Client: The target is a STAS domain-containing protein from Streptomyces: MTVVGEIEWTTTGPLTSALLDGADHTTVTLDLRDLVWADSSLLHVLMNAQRHLRHRNTALILRGPLQPVLERLFTITGTHSYFTFHNVTPED

The starting design is a nanobody: EVQLVESGGGLVQAGESLRLSCAASGSISNITMMGWYRQPPGKQREGVAAIDIDDLTAYAESVKGRFAISKANAKNTVYLQMNSLRPEDTAVYYCKVLLGLRGYWGQGTQVTVSS

How does it sit?

Consultant: All structures and binding changes here are computed predictions, not observations. Numbering is sequential along each chain, without an antibody scheme.

The binder's Met33, Tyr37, Ala50, Lys96 and Leu98 gather around Trp37 in a target loop. In the binder's CDR2, Asp52 and Asp54 form salt bridges with target Arg72, Leu56 lies against the target's helical Pro68, Val69 and Arg72, and Ala58 meets target Val36 and Gln67. In CDR3, Leu101 reaches target Ser40, Leu73 and Thr77. This design is our reference until another is predicted to beat it.

Client: Does Asp52→Ala/Leu56→Met/Ala58→Arg reduce the binder's affinity for the target?

Consultant: Yes, predicted affinity falls sharply. Alanine cannot keep the salt bridge to target Arg72, and arginine may crowd target Val36 and Gln67. No reliable binding arrangement emerges, so these are inferences, and no single mutation can be blamed.

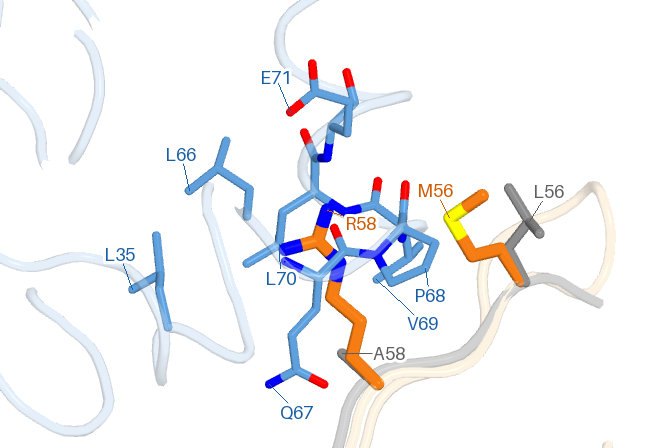
Ala58→Arg and Leu56→Met are overlaid on the reference pose near target Gln67, Pro68 and Val69, with old side chains gray, new ones orange and target residues blue. In every panel, a dashed line is a polar contact in that particular model; some don't hold up in repeat predictions, and the text doesn't count them.

Client: Would Thr32→Glu/Ala58→Gly likely compromise the binder's hold?

Consultant: Yes, the predicted hold weakens, and the binder's placement becomes uncertain. Its Thr32 has no stable contact to lose, while glycine removes the methyl group resting against target Val36 and Gln67. That loss or the added charge could be responsible.

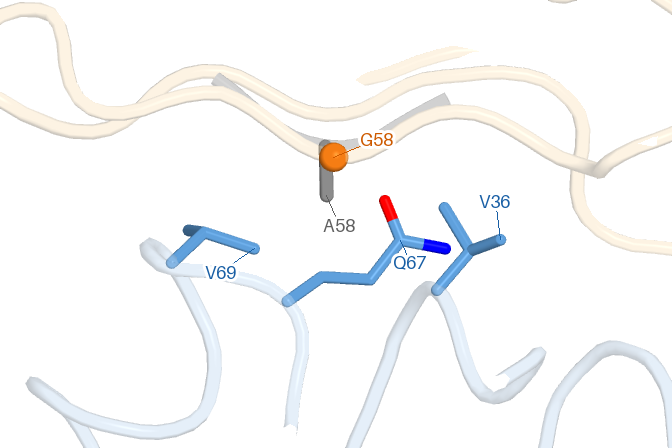
Ala58→Gly is shown with target Val36, Gln67 and Val69.

Client: Claim: the Gly35→Asp/Leu56→Ile/Leu98→Asn design and the reference bind about equally. True or false?

Consultant: False; it is predicted to bind far worse, with no dependable pose. Binder Gly35 and Leu98 both border target Trp37, and polar replacements may suit that large ring poorly. Isoleucine also changes the shape offered to the target helix.

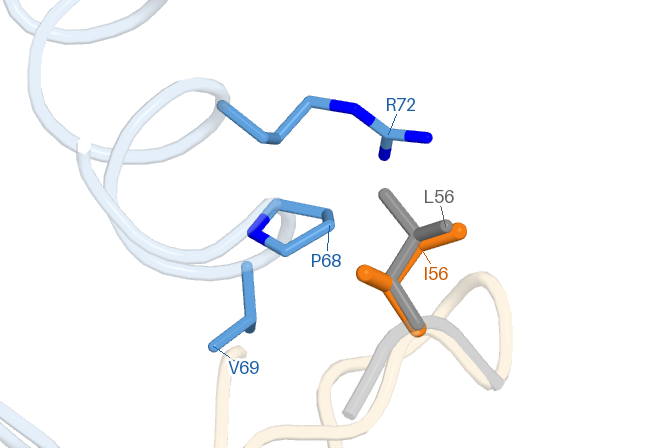
Leu56→Ile is overlaid on the reference pose beside target Pro68, Val69 and Arg72.

Client: I'm curious whether Thr32→Leu leaves the target bound more firmly than the reference does.

Consultant: No, less firmly, according to the prediction. The threonine has no consistent target partner and the new complex cannot be placed with confidence, so contacts do not explain the drop.

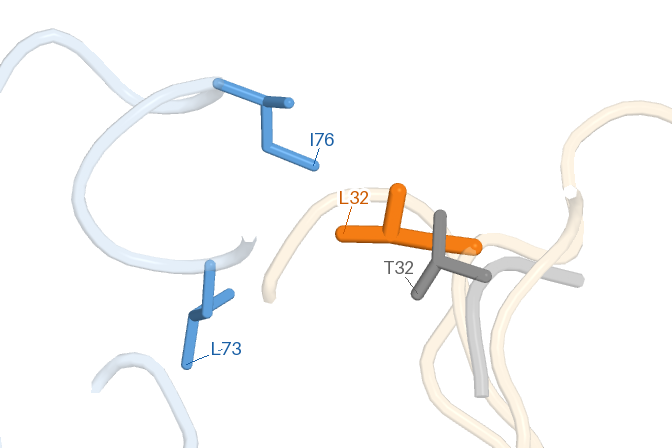
Thr32→Leu is shown with target Leu73 and Ile76.

Client: Does Ala58→Gln reduce affinity?

Consultant: Yes, computed affinity drops greatly, and no convincing pose remains. The alanine fits against target Val36 and Gln67, where there is probably too little room for glutamine's longer, polar side chain.

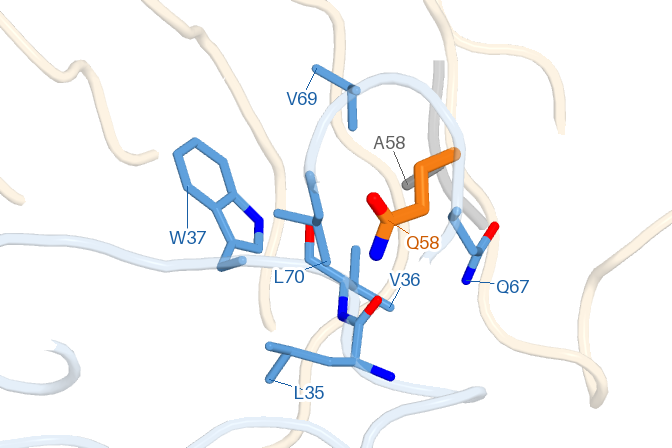
Ala58→Gln is overlaid on the reference pose near target Val36, Trp37 and Gln67.

Client: Would Ile53→Thr/Asp54→Glu likely compromise the hold?

Consultant: Unlikely; the hold is predicted to tighten, and this becomes the reference. Binder Ile53 has no lasting contact, whereas Thr53 hydrogen-bonds to target Arg72. Binder Glu54 still leans on that arginine but lacks the aspartate's salt bridge. The new bond may outweigh the loss, though the mutations are not separated.

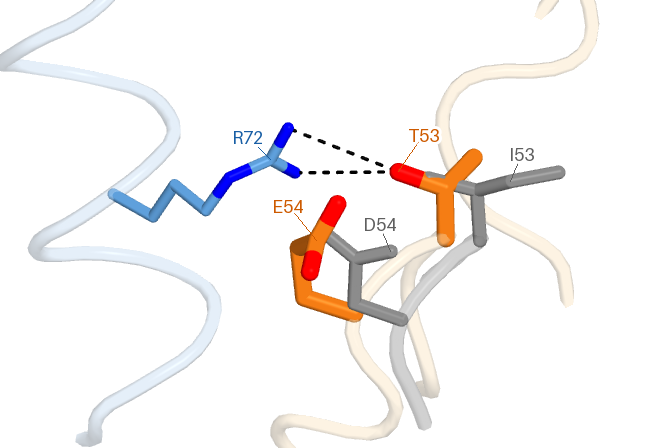
Ile53→Thr and Asp54→Glu are shown with target Arg72.

Client: True or false: Gly35→Ala/Ala50→Lys/Leu56→Ile binds about as well as the reference?

Consultant: False; modelled binding is far worse, with no trustworthy placement. Binder Ala50 rests on target Trp37 and binder Gly35 grazes it, so added bulk and charge might obstruct the ring. The isoleucine's share is unknown.

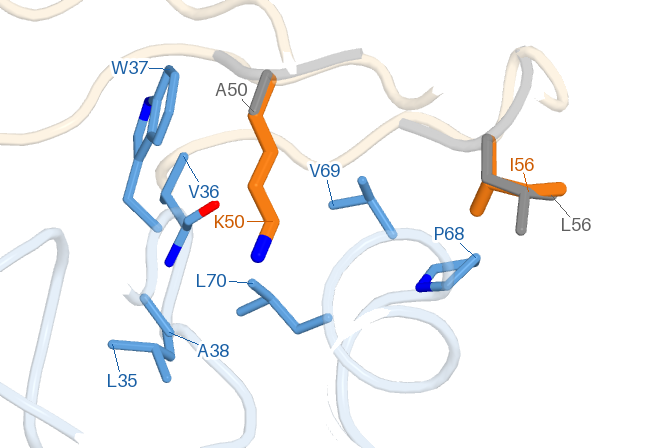
Ala50→Lys and Leu56→Ile are overlaid on the reference pose near target Trp37, Pro68 and Val69.

Client: I'd appreciate your insight: does Leu98→Tyr leave the target bound more firmly?

Consultant: No, much less firmly in the prediction. Leucine nestles against target Trp37, and a larger, rigid ring probably fits that space badly. The tyrosine's own contacts cannot be established.

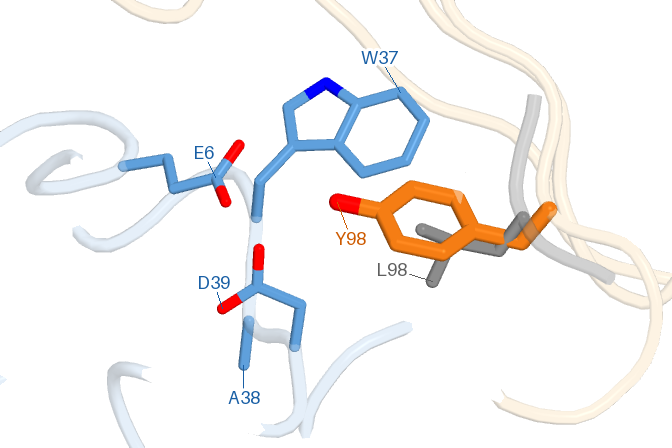
Leu98→Tyr is overlaid on the reference pose near target Trp37 and Asp39.

Client: Does Gly103→Ser reduce affinity?

Consultant: No, it raises predicted affinity and joins the reference. The glycine has no regular partner, but serine, which adds a small hydroxyl-bearing side chain, hydrogen-bonds to target Trp37 and Asp39 and sits against the latter. Binder Leu98 also gains contact with target Asp39 and Leu73.

These gains apparently outweigh the losses: binder Tyr37 no longer rests on target Trp37, and the hydrogen bonds from binder Ala49's backbone to that tryptophan and from binder Thr53 to target Arg72 disappear.

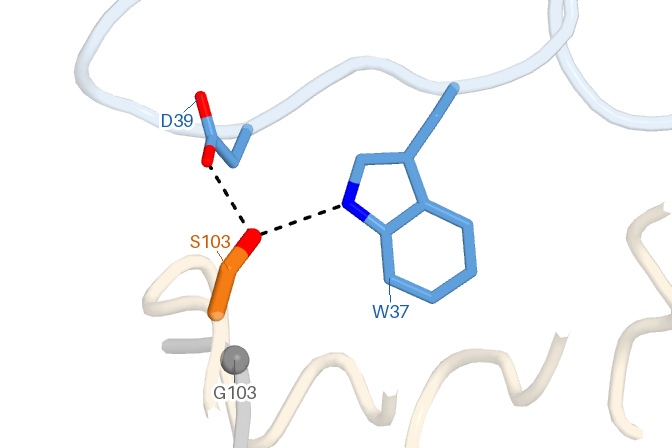
Gly103→Ser is shown with target Trp37 and Asp39.

Client: Would Thr53→Asn/Leu98→Ala/Ser103→Pro likely compromise the hold?

Consultant: Yes, a weaker hold is expected. Alanine still touches target Trp37 but falls short of Asp39 and Leu73, while proline stays against target Asp39 without serine's hydrogen bonds. Gains elsewhere, including a hydrogen bond from binder Asn53 to target Arg72 and a salt bridge from binder Lys96 to target Asp39, seem insufficient.

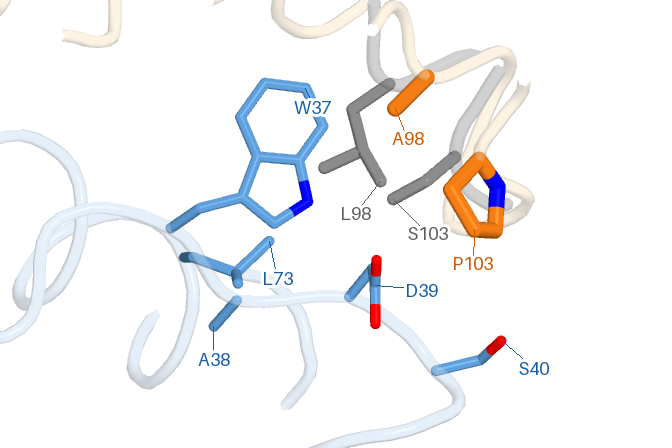
Leu98→Ala and Ser103→Pro are shown with target Trp37, Asp39 and Leu73.

Client: Claim: Met34→Ile/Ala58→His and the reference bind about equally. True or false?

Consultant: False; predicted binding is far worse, and the pose is unresolved. Binder Met34 only brushes target Trp37. Histidine may crowd target Val36 and Gln67, as suspected for glutamine, although the isoleucine could contribute.

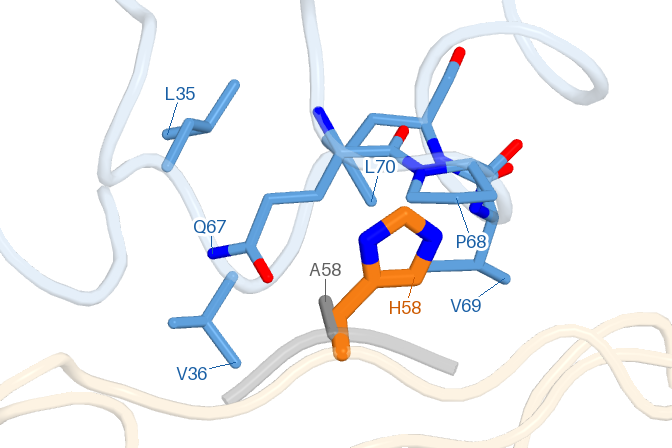
Ala58→His is overlaid on the reference pose near target Val36, Gln67 and Val69.

Client: I wonder whether Thr32→Leu, on the present reference, holds the target more firmly.

Consultant: No, about as firmly by prediction, so it is not kept. Both side chains merely skim target Leu73. Given its earlier cost, the mutation's effect seems to depend on the surrounding sequence.

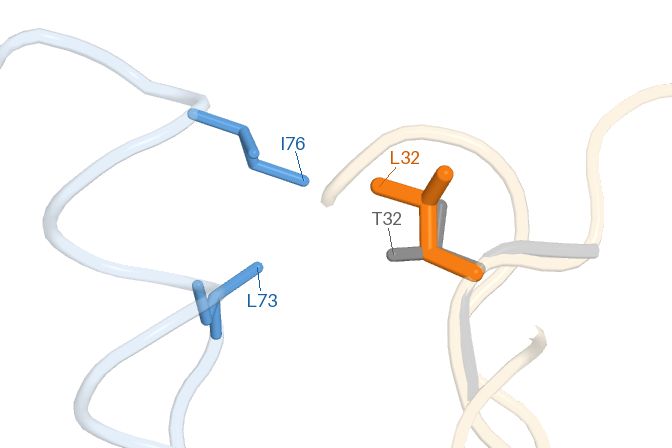
Thr32→Leu is shown beside target Leu73 and Ile76.

Client: Does Asp52→Leu/Thr57→Ile reduce affinity?

Consultant: Yes, modelled affinity falls steeply, leaving no credible pose. Binder Asp52 touches target Val69 and pairs with the charge of target Arg72, which leucine cannot do. Binder Thr57 only grazes target Gln67, Pro68 and Val69. The lost salt bridge is a plausible but unproven cause.

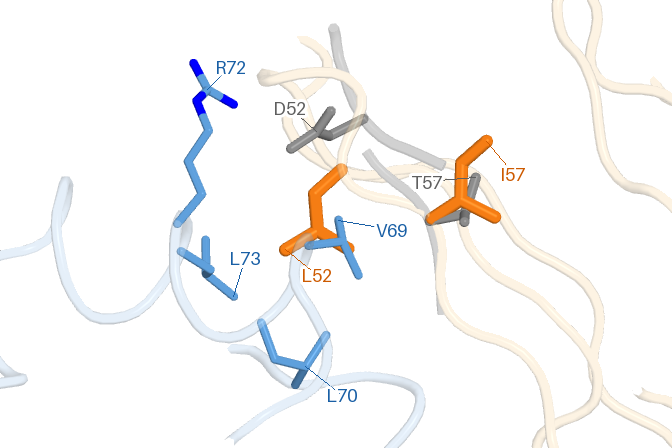
Asp52→Leu and Thr57→Ile are overlaid on the reference pose near target Val69 and Arg72.

Client: Would Met33→Val/Tyr59→Thr/Val97→Ile likely compromise the hold?

Consultant: Yes, severely, in a prediction that leaves the placement uncertain. Binder Met33 spans target Trp37 and Val69, perhaps too far for valine. Binder Tyr59 bonds to target Gln67 through backbone, and binder Val97 scarcely meets target Trp37, but replacing them could alter loop shape.

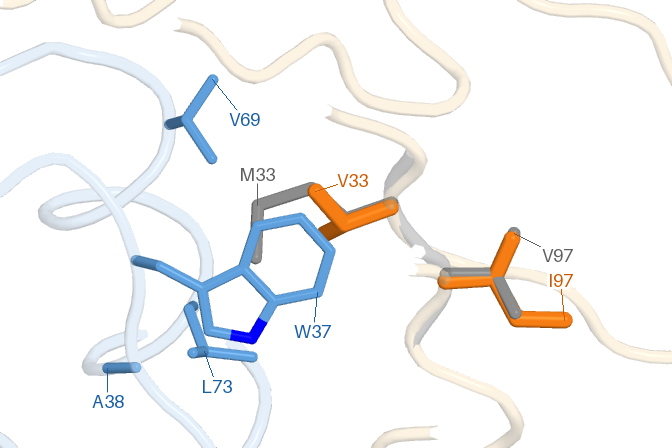
Met33→Val and Val97→Ile are shown with target Trp37, Val69 and Leu73.

Client: True or false: Met34→Val binds about as well as the reference?

Consultant: False; it is computed to bind worse. Either residue only brushes target Trp37, and binder Tyr37 even regains contact with that ring, so the contacts leave this unexplained.

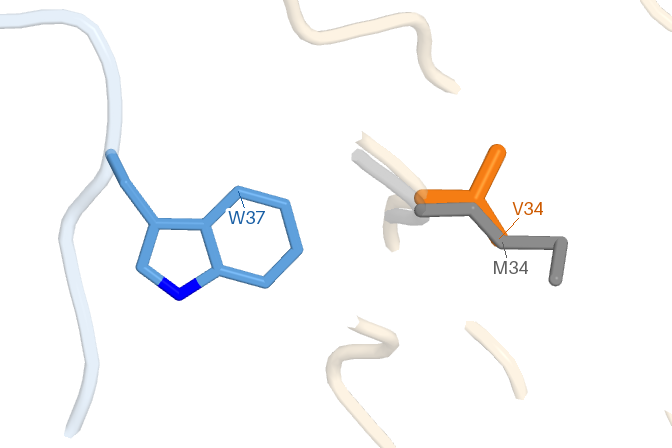
Met34→Val is shown with target Trp37.

Client: I'm curious whether Gly35→Asn/Tyr59→Leu/Ser103→Pro leaves the target bound more firmly.

Consultant: No, far less firmly in the model, with no settled arrangement. Proline cannot donate serine's hydrogen bonds around target Trp37 and Asp39, and asparagine may crowd that tryptophan. Whether the backbone bond from binder position 59 to target Gln67 survives is unknown.

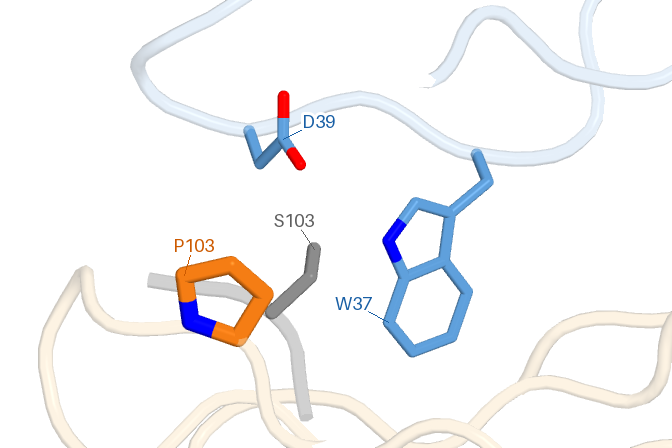
Ser103→Pro is overlaid on the reference pose beside target Trp37 and Asp39.

Client: Does Ile31→Leu/Thr32→Leu/Ala58→Gly reduce affinity?

Consultant: No, predicted affinity rises, making this the reference. Binder position 31 still lacks a stable contact, 32 still skims target Leu73, and glycine only lightly meets target Val36, Gln67 and Val69. The gains lie elsewhere: binder Met33 reaches target Leu70 and Leu73, and binder Tyr37 returns to target Trp37. The binder may settle differently, improving nonpolar packing, but no one mutation earns the credit.

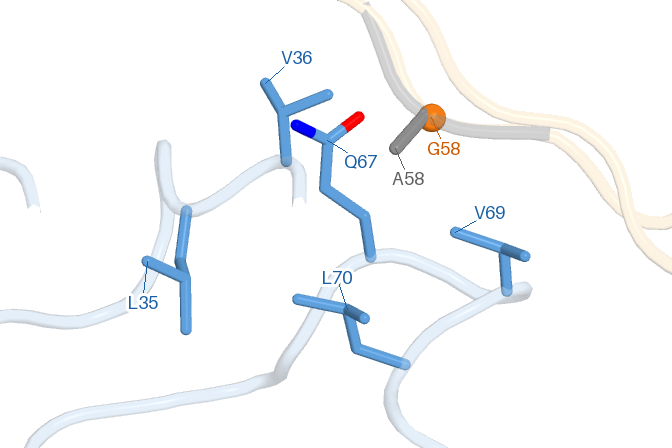
Ala58→Gly is shown with target Val36, Gln67, Val69 and Leu70.

Client: Would Asp52→Ser/Glu54→Gln likely compromise the hold?

Consultant: Yes, the predicted hold loosens. Serine loses the salt bridge to target Arg72 and most contact with target Val69. Glutamine hydrogen-bonds to that arginine, but probably cannot substitute for a negative charge. Binder Ala50 gains contact with target Val69 as binder Leu56 loses it. The reference's links from binder Met33 to target Leu73 and binder Thr53 to target Arg72 also go.

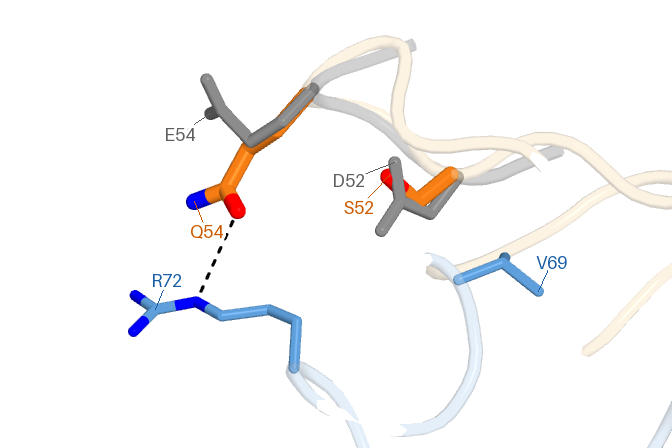
Asp52→Ser and Glu54→Gln are shown with target Val69 and Arg72.

Client: Which design comes out best?

Consultant: The one carrying Ile31→Leu/Thr32→Leu/Ile53→Thr/Asp54→Glu/Ala58→Gly/Gly103→Ser. It is predicted to bind far better than the start, with moderate confidence in its interface. Its sequence is: EVQLVESGGGLVQAGESLRLSCAASGSISNLLMMGWYRQPPGKQREGVAAIDTEDLTGYAESVKGRFAISKANAKNTVYLQMNSLRPEDTAVYYCKVLLGLRSYWGQGTQVTVSS

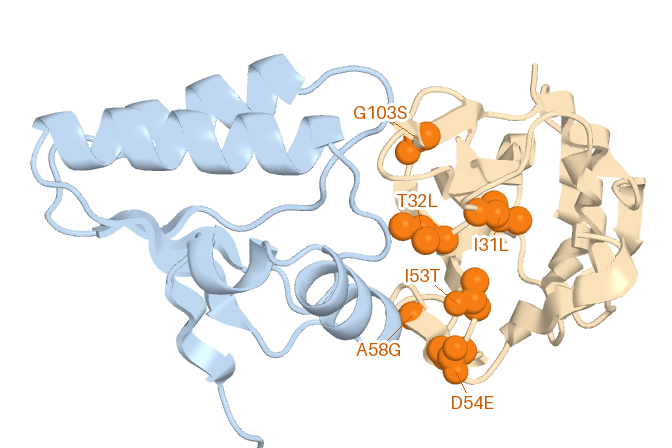
The whole final complex is shown with the target pale blue, the binder pale orange and side chains that differ from the start as orange spheres.

Client: What does this target want from a binder?

Consultant: The predictions favor a close, largely nonpolar fit around target Trp37 and the helical Val69, Leu70 and Leu73. The binder supplies it with flexible Met33, aliphatic Leu98, aromatic Tyr37 and small Gly35 and Ala50, while its Leu56 and Leu101 extend the contact along the helix. They also favor specific polar partners: acidic binder Asp52, supported by Thr53 and Glu54, for target Arg72, and a small hydrogen-bonding residue, binder Ser103, for target Trp37 and Asp39. Binder position 58 does best kept small, as alanine or glycine.

Single mutations argue against binder Gln58, Tyr98 and Val34. Less directly, combined mutations argue against removing the binder's charge at 52, enlarging 35 or 50, shortening 33 or 98, and placing proline at 103.